The target is a redoxin domain-containing protein from Myxococcota, possibly a single domain of it.

Target sequence: MSPDVQLDSTAGRRIRLSDHRGQVLVLFYEAKGHNQTNEGLKSECAKLVEQGALGGRFDVLGVADLKGLGFGPVKAVVKRAVTAVAKGYGVSIAMDFTGALQDRLGLEGGTSTVAVLDPSGELVFQRSGALDAHDIERFYTIVGGCLGRPDFALPTAA

Starting binder sequence: EEFKLTREDLRELLEFAKGQDPDIPSAVVRELAKFIGKNNPDESIDTLAELAEDNPDYRPVVEPVLKRFLENR

Everything said here about structures and binding comes from computed predictions, not measurements.

The first design put arginine in place of the binder's Lys18, and it ranked far lower than the start. This loop residue had formed a backbone hydrogen bond to the target's Lys32, and with arginine the binder could not be placed with confidence. The positive charge was kept, and a backbone bond needs no particular side chain, so the contacts did not explain the drop.

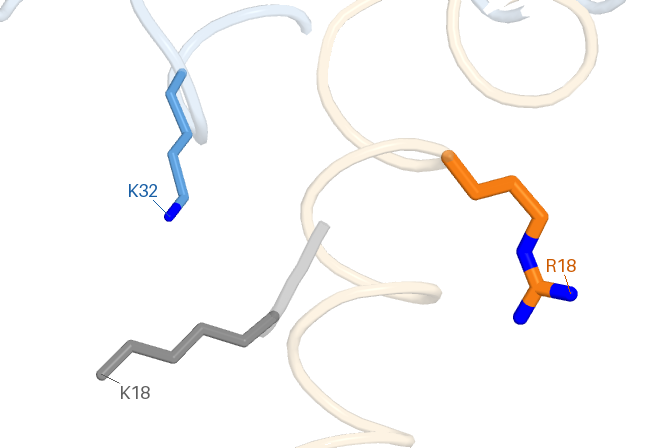
Arginine (orange) in place of Lys18 (gray), overlaid on the earlier pose, with the target's Lys32 in blue. The close-ups each come from a single predicted structure, whose polar contacts are dashed; a bond that most other predictions lack is treated as absent in the text.

Lysine in place of Leu5, together with glutamate in place of Gln20, made a much poorer predicted binder. These loop residues had rested against the target's Pro73 and Lys32, respectively, and no reliable complex emerged afterward. A charged side chain may have suited the nonpolar proline ring poorly, but neither replacement was tested alone.

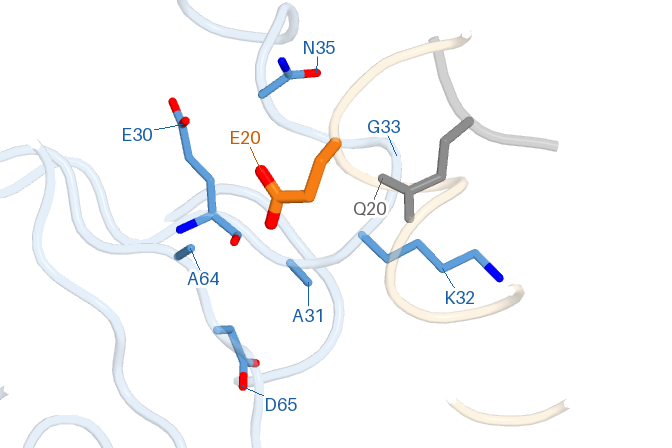
Glutamate in place of Gln20, overlaid on the earlier pose, near the target's Glu30, Lys32 and Gly33.

With tryptophan in place of Phe3, the design ranked about the same as the start. In the binder's N-terminal loop, phenylalanine had only grazed the target's Pro73, whereas the larger ring lay against both Gly72 and Pro73. The extra contact brought no evident benefit, and the replacement was not kept.

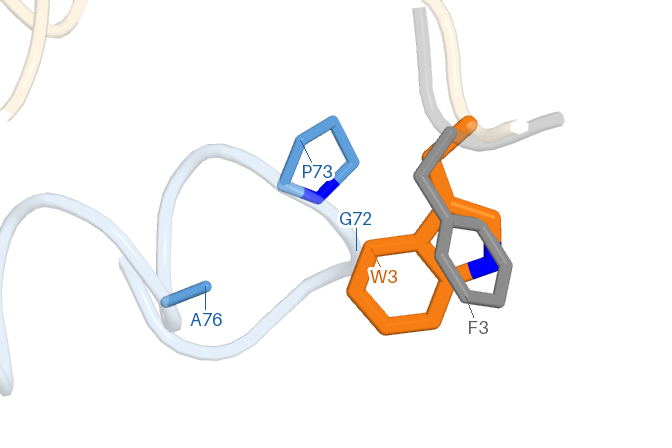
Tryptophan in place of Phe3, with the target's Gly72, Pro73 and Ala76.

Glutamate in place of Lys34, in the binder's second helix, was expected to reduce affinity sharply. The lysine had made no consistent contact with the target, yet reversing its charge left the binding arrangement uncertain. No lost contact accounted for this, though an effect on the binder's own fold was possible.

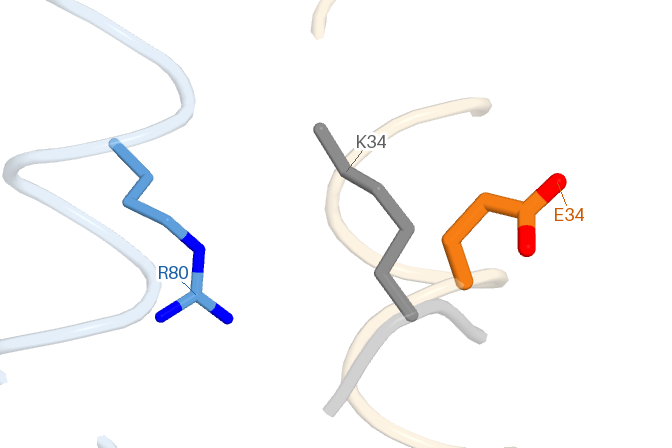
Glutamate in place of Lys34, with the target's Arg80.

The next design had leucine in place of both Lys4 and Phe16, and it ranked far worse. Lys4, in a loop, had hardly reached the target's Pro73, but Phe16, in the first helix, had sat against a hydrophobic patch formed by the target's Leu66, Leu69 and Val78. No dependable pose remained. Leucine may have been too small to cover that patch, although the change at position 4 could also have mattered.

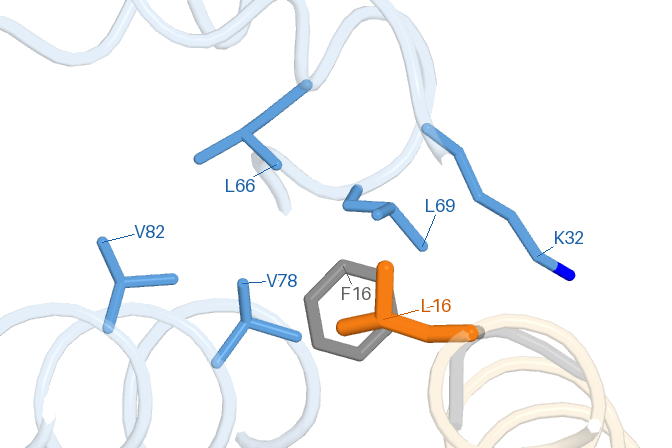
Leucine in place of Phe16, overlaid on the earlier pose, with the target's Leu66, Leu69 and Val78.

A design with aspartate in place of Phe16 and tryptophan in place of Gln20 was predicted to bind far more weakly. It removed both the ring on the hydrophobic patch and the glutamine beside the target's Lys32, and its position on the target was unresolved. Burying a carboxylate among leucines and valines is costly, which made aspartate a plausible cause, though not an isolated one.

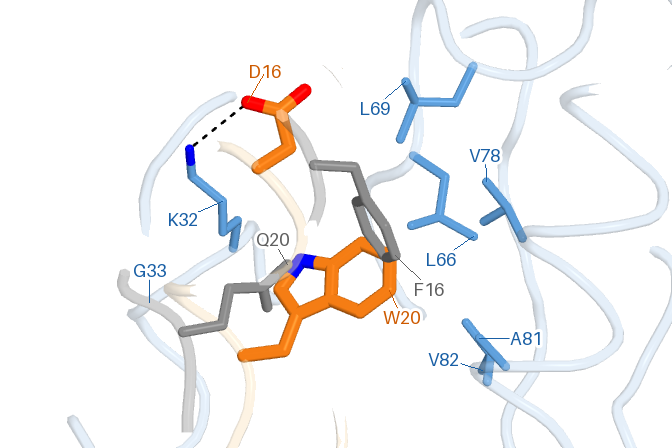
Aspartate in place of Phe16 and tryptophan in place of Gln20, with the target's Lys32, Leu66, Leu69 and Val78.

Isoleucine in place of Phe16, paired with histidine in place of Asp21, also ranked much lower. Asp21, in the loop between the first two helices, had only brushed the target's Asn35 and Gln36. Again there was no trustworthy pose. Since isoleucine is hydrophobic, position 16 seemed to need size or an aromatic ring as well, with the caveat that each replacement there had come with a second change.

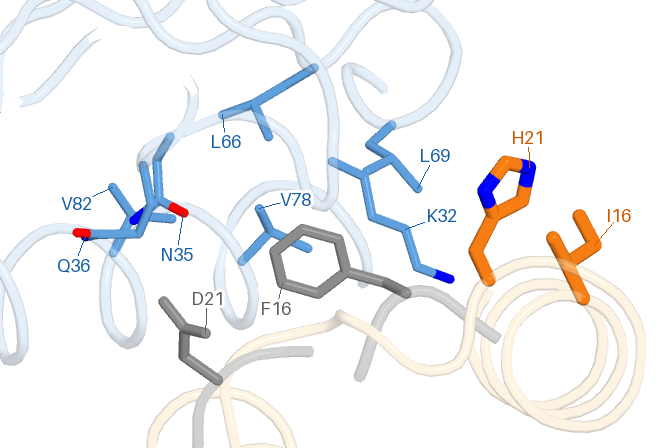
Isoleucine in place of Phe16 and histidine in place of Asp21, overlaid on the earlier pose, with the target's Asn35, Gln36, Leu66 and Val78.

Putting lysine in place of Leu13 and leucine in place of Ile24 gave a far poorer predicted binder. Leu13, in the first helix, had nestled against the target's Val74 and Val77, and Ile24, in the second, against its Val85. The new design found no convincing fit. A charge between two valines looked the harsher change, but the altered branching at position 24 could not be excluded.

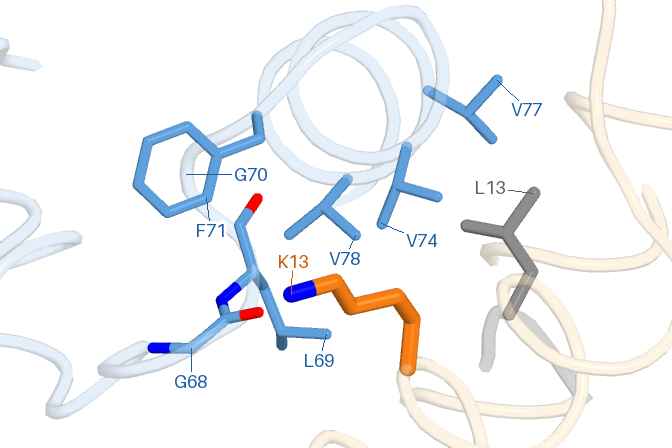
Lysine in place of Leu13, overlaid on the earlier pose, with the target's Val74, Val77 and Val78.

Glutamate in place of Val28 was predicted to weaken binding greatly. This second-helix valine had only skimmed the target's Ala81, and with glutamate the complex became uncertain. So slight a contact explained little, but a charge may have been hard to accommodate beside that nonpolar surface or within the binder's own packing.

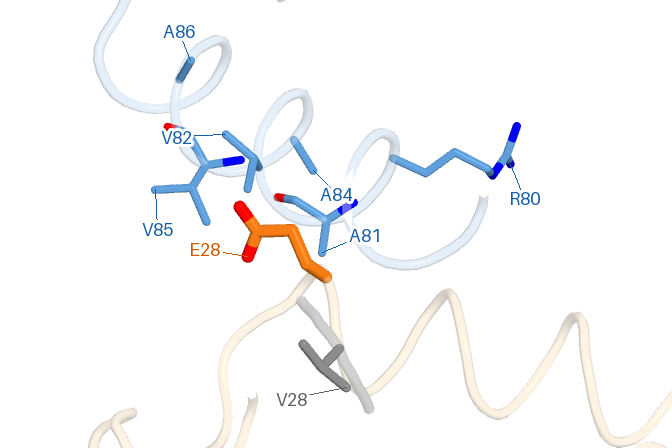
Glutamate in place of Val28, overlaid on the earlier pose, near the target's Ala81, Ala84 and Val85.

Tryptophan in place of Phe16 made a better predicted binder than the start. The indole kept the contacts with the target's Leu66, Leu69 and Val78 and also reached Ala81 and Val82, while the binder's Glu31 lost its contact with Ala81. Fuller coverage of the hydrophobic patch was the likely reason, consistent with the poor showing of smaller side chains here. This became the best design so far, and tryptophan was carried forward.

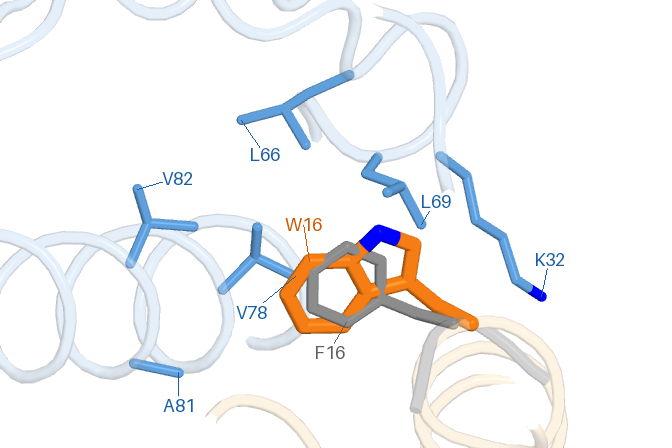
Tryptophan in place of Phe16, with the target's Leu66, Leu69, Val78, Ala81 and Val82.

On that background, glutamate in place of Asp21 and glutamine in place of Ile24 ranked far worse. Asp21 had no lasting target contact in the best design so far, whereas Ile24 lay against the target's Val85. The variant could not be positioned reliably. A polar amide was probably a poor partner for valine, though the two effects were not separated.

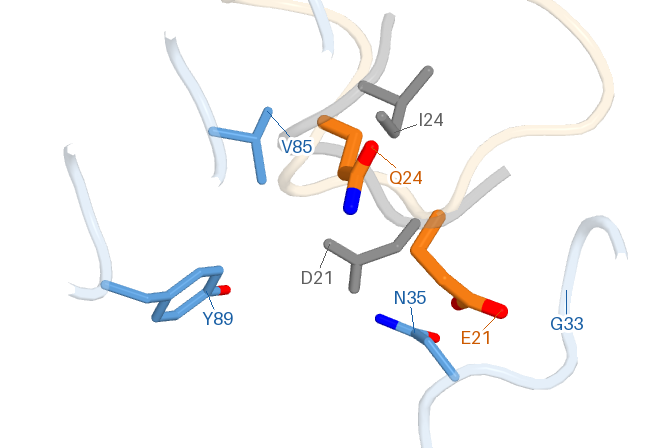
Glutamate in place of Asp21 and glutamine in place of Ile24, overlaid on the earlier pose, with the target's Asn35, Val85 and Tyr89.

Leucine in place of Asp9, combined with arginine in place of Val28, was expected to reduce affinity severely. Asp9, in the first helix, had leaned on the target's Val74, and no credible pose survived. Leucine might have seemed a natural partner for valine, but any benefit was hidden. Arginine may have repeated the trouble with a long, charged side chain at position 28, near the target's Ala81.

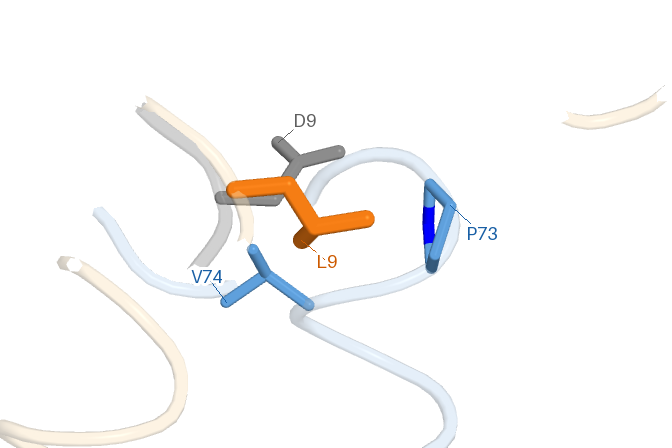
Leucine in place of Asp9, overlaid on the earlier pose, with the target's Pro73 and Val74.

With only glutamate in place of Asp9, the design ranked far lower than the best design so far. The longer side chain touched the target's Pro73 as well as Val74. Elsewhere, the binder's Trp16 gained contact with the target's Lys32, its Gly19 formed a backbone-to-backbone hydrogen bond with the target's Gly33, and its Lys18 lost the backbone bond to Lys32. These shifts did not clearly explain so large a drop, but they showed that added contacts need not improve a prediction.

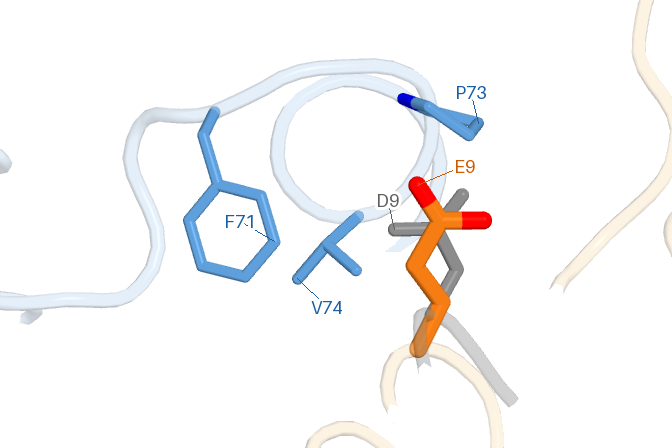
Glutamate in place of Asp9, with the target's Phe71, Pro73 and Val74.

Isoleucine in place of both Glu12 and Leu13 was predicted to bind more tightly. In the first helix, Glu12 had grazed the target's Gly68 and Val74, while Ile12 lightly touched Leu69, Phe71 and Val74. Ile13 kept leucine's contacts with the target's Val74 and Val77. Removing a charge beside nonpolar residues may have helped, as may a different fit at position 13, so the credit belonged to the pair. Both were carried forward with Trp16 as the best design so far.

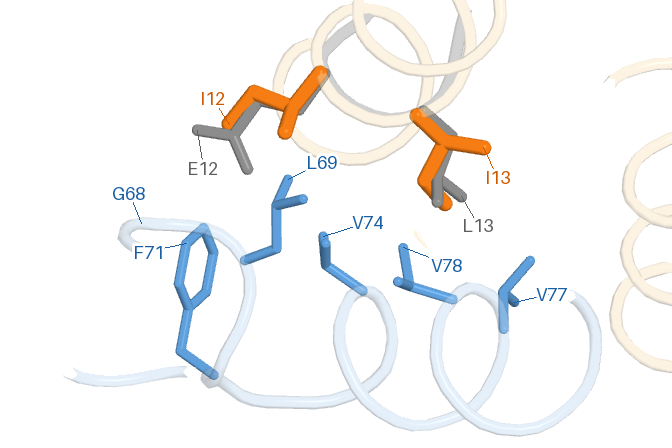
Isoleucine in place of Glu12 and Leu13, with the target's Leu69, Phe71, Val74 and Val77.

A design carrying isoleucine in place of Asp23 and methionine in place of Ala27, both in the second helix, was a much poorer predicted binder. Asp23 had touched the target's Val85 and Tyr89 and hydrogen-bonded to the tyrosine, but isoleucine kept only Val85. Methionine extended alanine's contact with the target's Ala81 to Ala84. The lost hydrogen bond, crowding by methionine, or both could have been responsible.

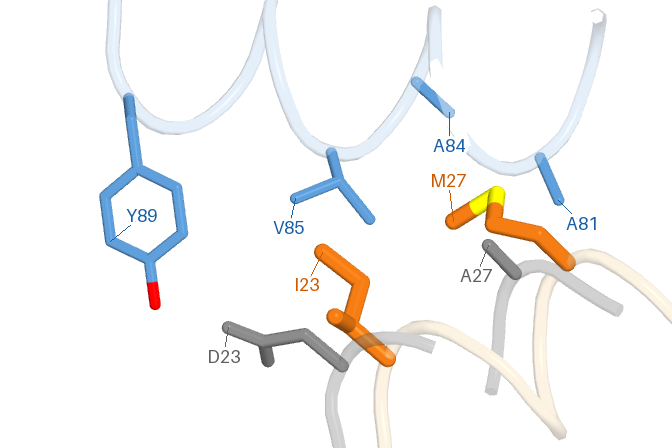
Isoleucine in place of Asp23 and methionine in place of Ala27, with the target's Ala81, Ala84, Val85 and Tyr89.

Phenylalanine in place of Trp16, along with valine in place of Asp23, ranked worse. The smaller ring still met the target's Leu66, Leu69 and Val78, but lost Val82 and a backbone hydrogen bond to Lys32 that Trp16 made in the best design so far. Valine kept the target's Val85 and lost Tyr89. The result agreed with the earlier preference for tryptophan, leaving the cost of valine unknown.

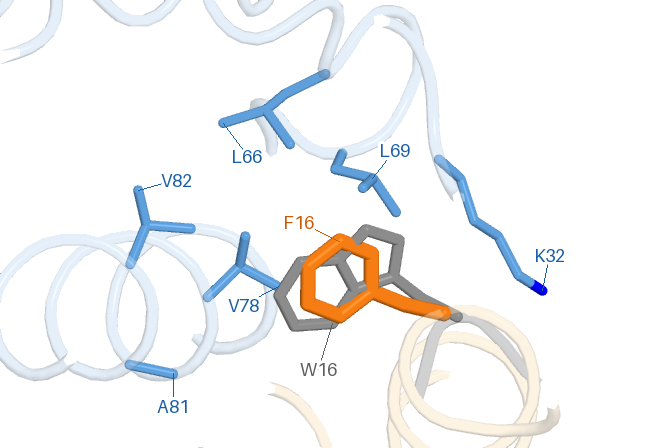
Phenylalanine in place of Trp16, with the target's Lys32, Leu66, Leu69, Val78 and Val82.

Methionine in place of Ile24 was predicted to bind more weakly. It reached the target's Ala81 and Val82 in addition to Val85, but its neighbors shifted. The binder's Asp21 gained contacts with the target's Val85 and Tyr89, including a hydrogen bond to the latter, while its Asp23 lost Val85 and its Lys18 lost the backbone bond to Lys32. Isoleucine's compact, branched shape may have held this region in a more favorable arrangement.

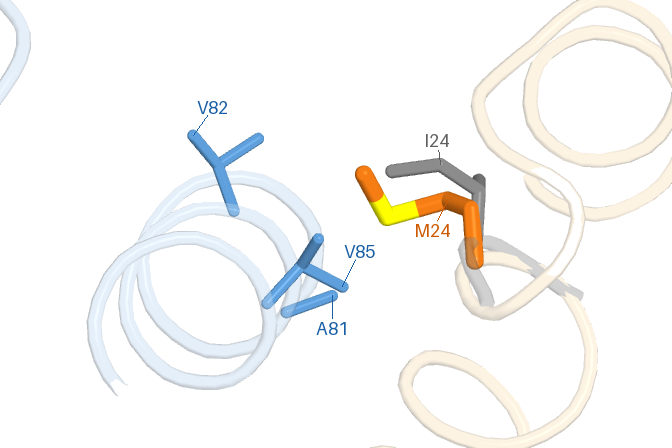
Methionine in place of Ile24, with the target's Ala81, Val82 and Val85.

Isoleucine in place of Leu5 and alanine in place of Ile13 together ranked far lower. Position 5 stayed against the target's Pro73, but alanine lost Val74 and scarcely reached Val77. New contacts from the binder's Asp9 to Pro73 and its Glu31 to Val77 evidently did not compensate. A gap at position 13 was the likelier cause, although it was not tested alone.

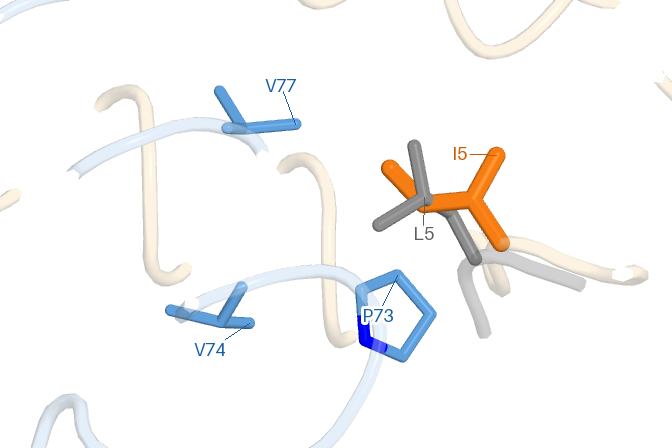
Isoleucine in place of Leu5, with the target's Pro73, Val74 and Val77.

Asparagine in place of Ile24, with histidine in place of Glu31, was expected to reduce affinity greatly. Ile24 had covered the target's Val85, and Glu31, further along the second helix, had lain against its Arg80 and Ala81. No well-defined complex remained. The design both put a polar group by the valine and removed a negative charge by the arginine, and either could have hurt.

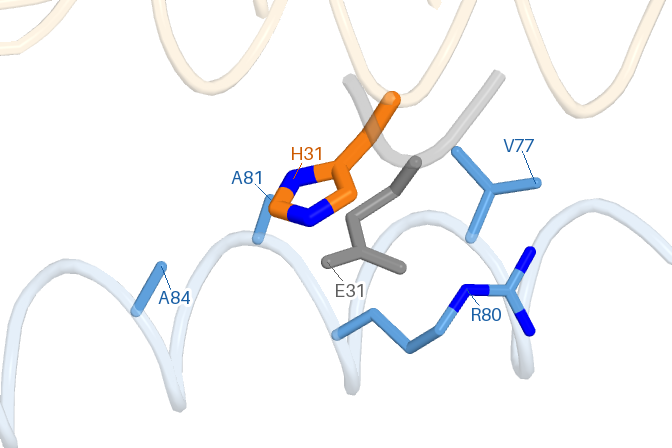
Histidine in place of Glu31, with the target's Val77, Arg80, Ala81 and Ala84.

The best design overall carried Ile12, Ile13 and Trp16. It ranked far better than the start, and its interface was predicted with confidence.

Final binder sequence: EEFKLTREDLRIILEWAKGQDPDIPSAVVRELAKFIGKNNPDESIDTLAELAEDNPDYRPVVEPVLKRFLENR

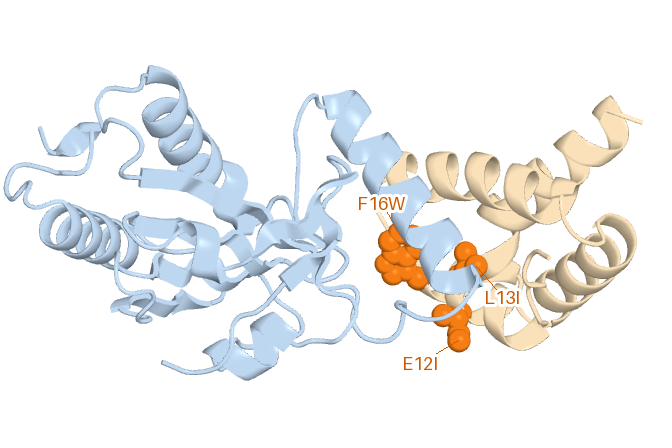
The whole final complex, with the target pale blue, the binder pale orange and the side chains that differ from the start as orange spheres.

For this target, the predictions favor a binder that covers the nonpolar face running from Pro73 to Val85 and the neighboring Leu66 and Leu69. The clearest preference is for a large aromatic at binder position 16, where tryptophan spans the target's Leu66, Leu69, Val78 and Val82. Position 13 appears to need a substantial aliphatic side chain against the target's Val74 and Val77, and isoleucines at 12 and 13 are favored as a pair. Isoleucine at 24 suits the target's Val85 better than anything else tried.

Around this core, the favored design keeps the binder's Phe3, Leu5 and Phe35 on the target's Pro73, its Asp9 on Val74, and its Leu32 and Phe35 on Val77. A small Ala27 faces the target's Ala81. The polar edges have the binder's Asp23 hydrogen-bonded to the target's Tyr89, its Glu31 beside Arg80, and its Glu15, Trp16 and Lys18 making backbone hydrogen bonds to Lys32. The binder's Lys38 sits close to the like-charged Arg80, but no replacement was tried there.

The predictions argue against smaller side chains at binder positions 13 and 16, charges at 13, 16 and 28, and polar side chains at 24, though much of that evidence comes from paired replacements. They also favor leaving Asp9, Lys18 and Lys34 alone, since single replacements at each ranked far lower. Extra contact was no guarantee of better predicted binding, and the gains came from hydrophobic replacements in the first helix, facing the target's nonpolar surface.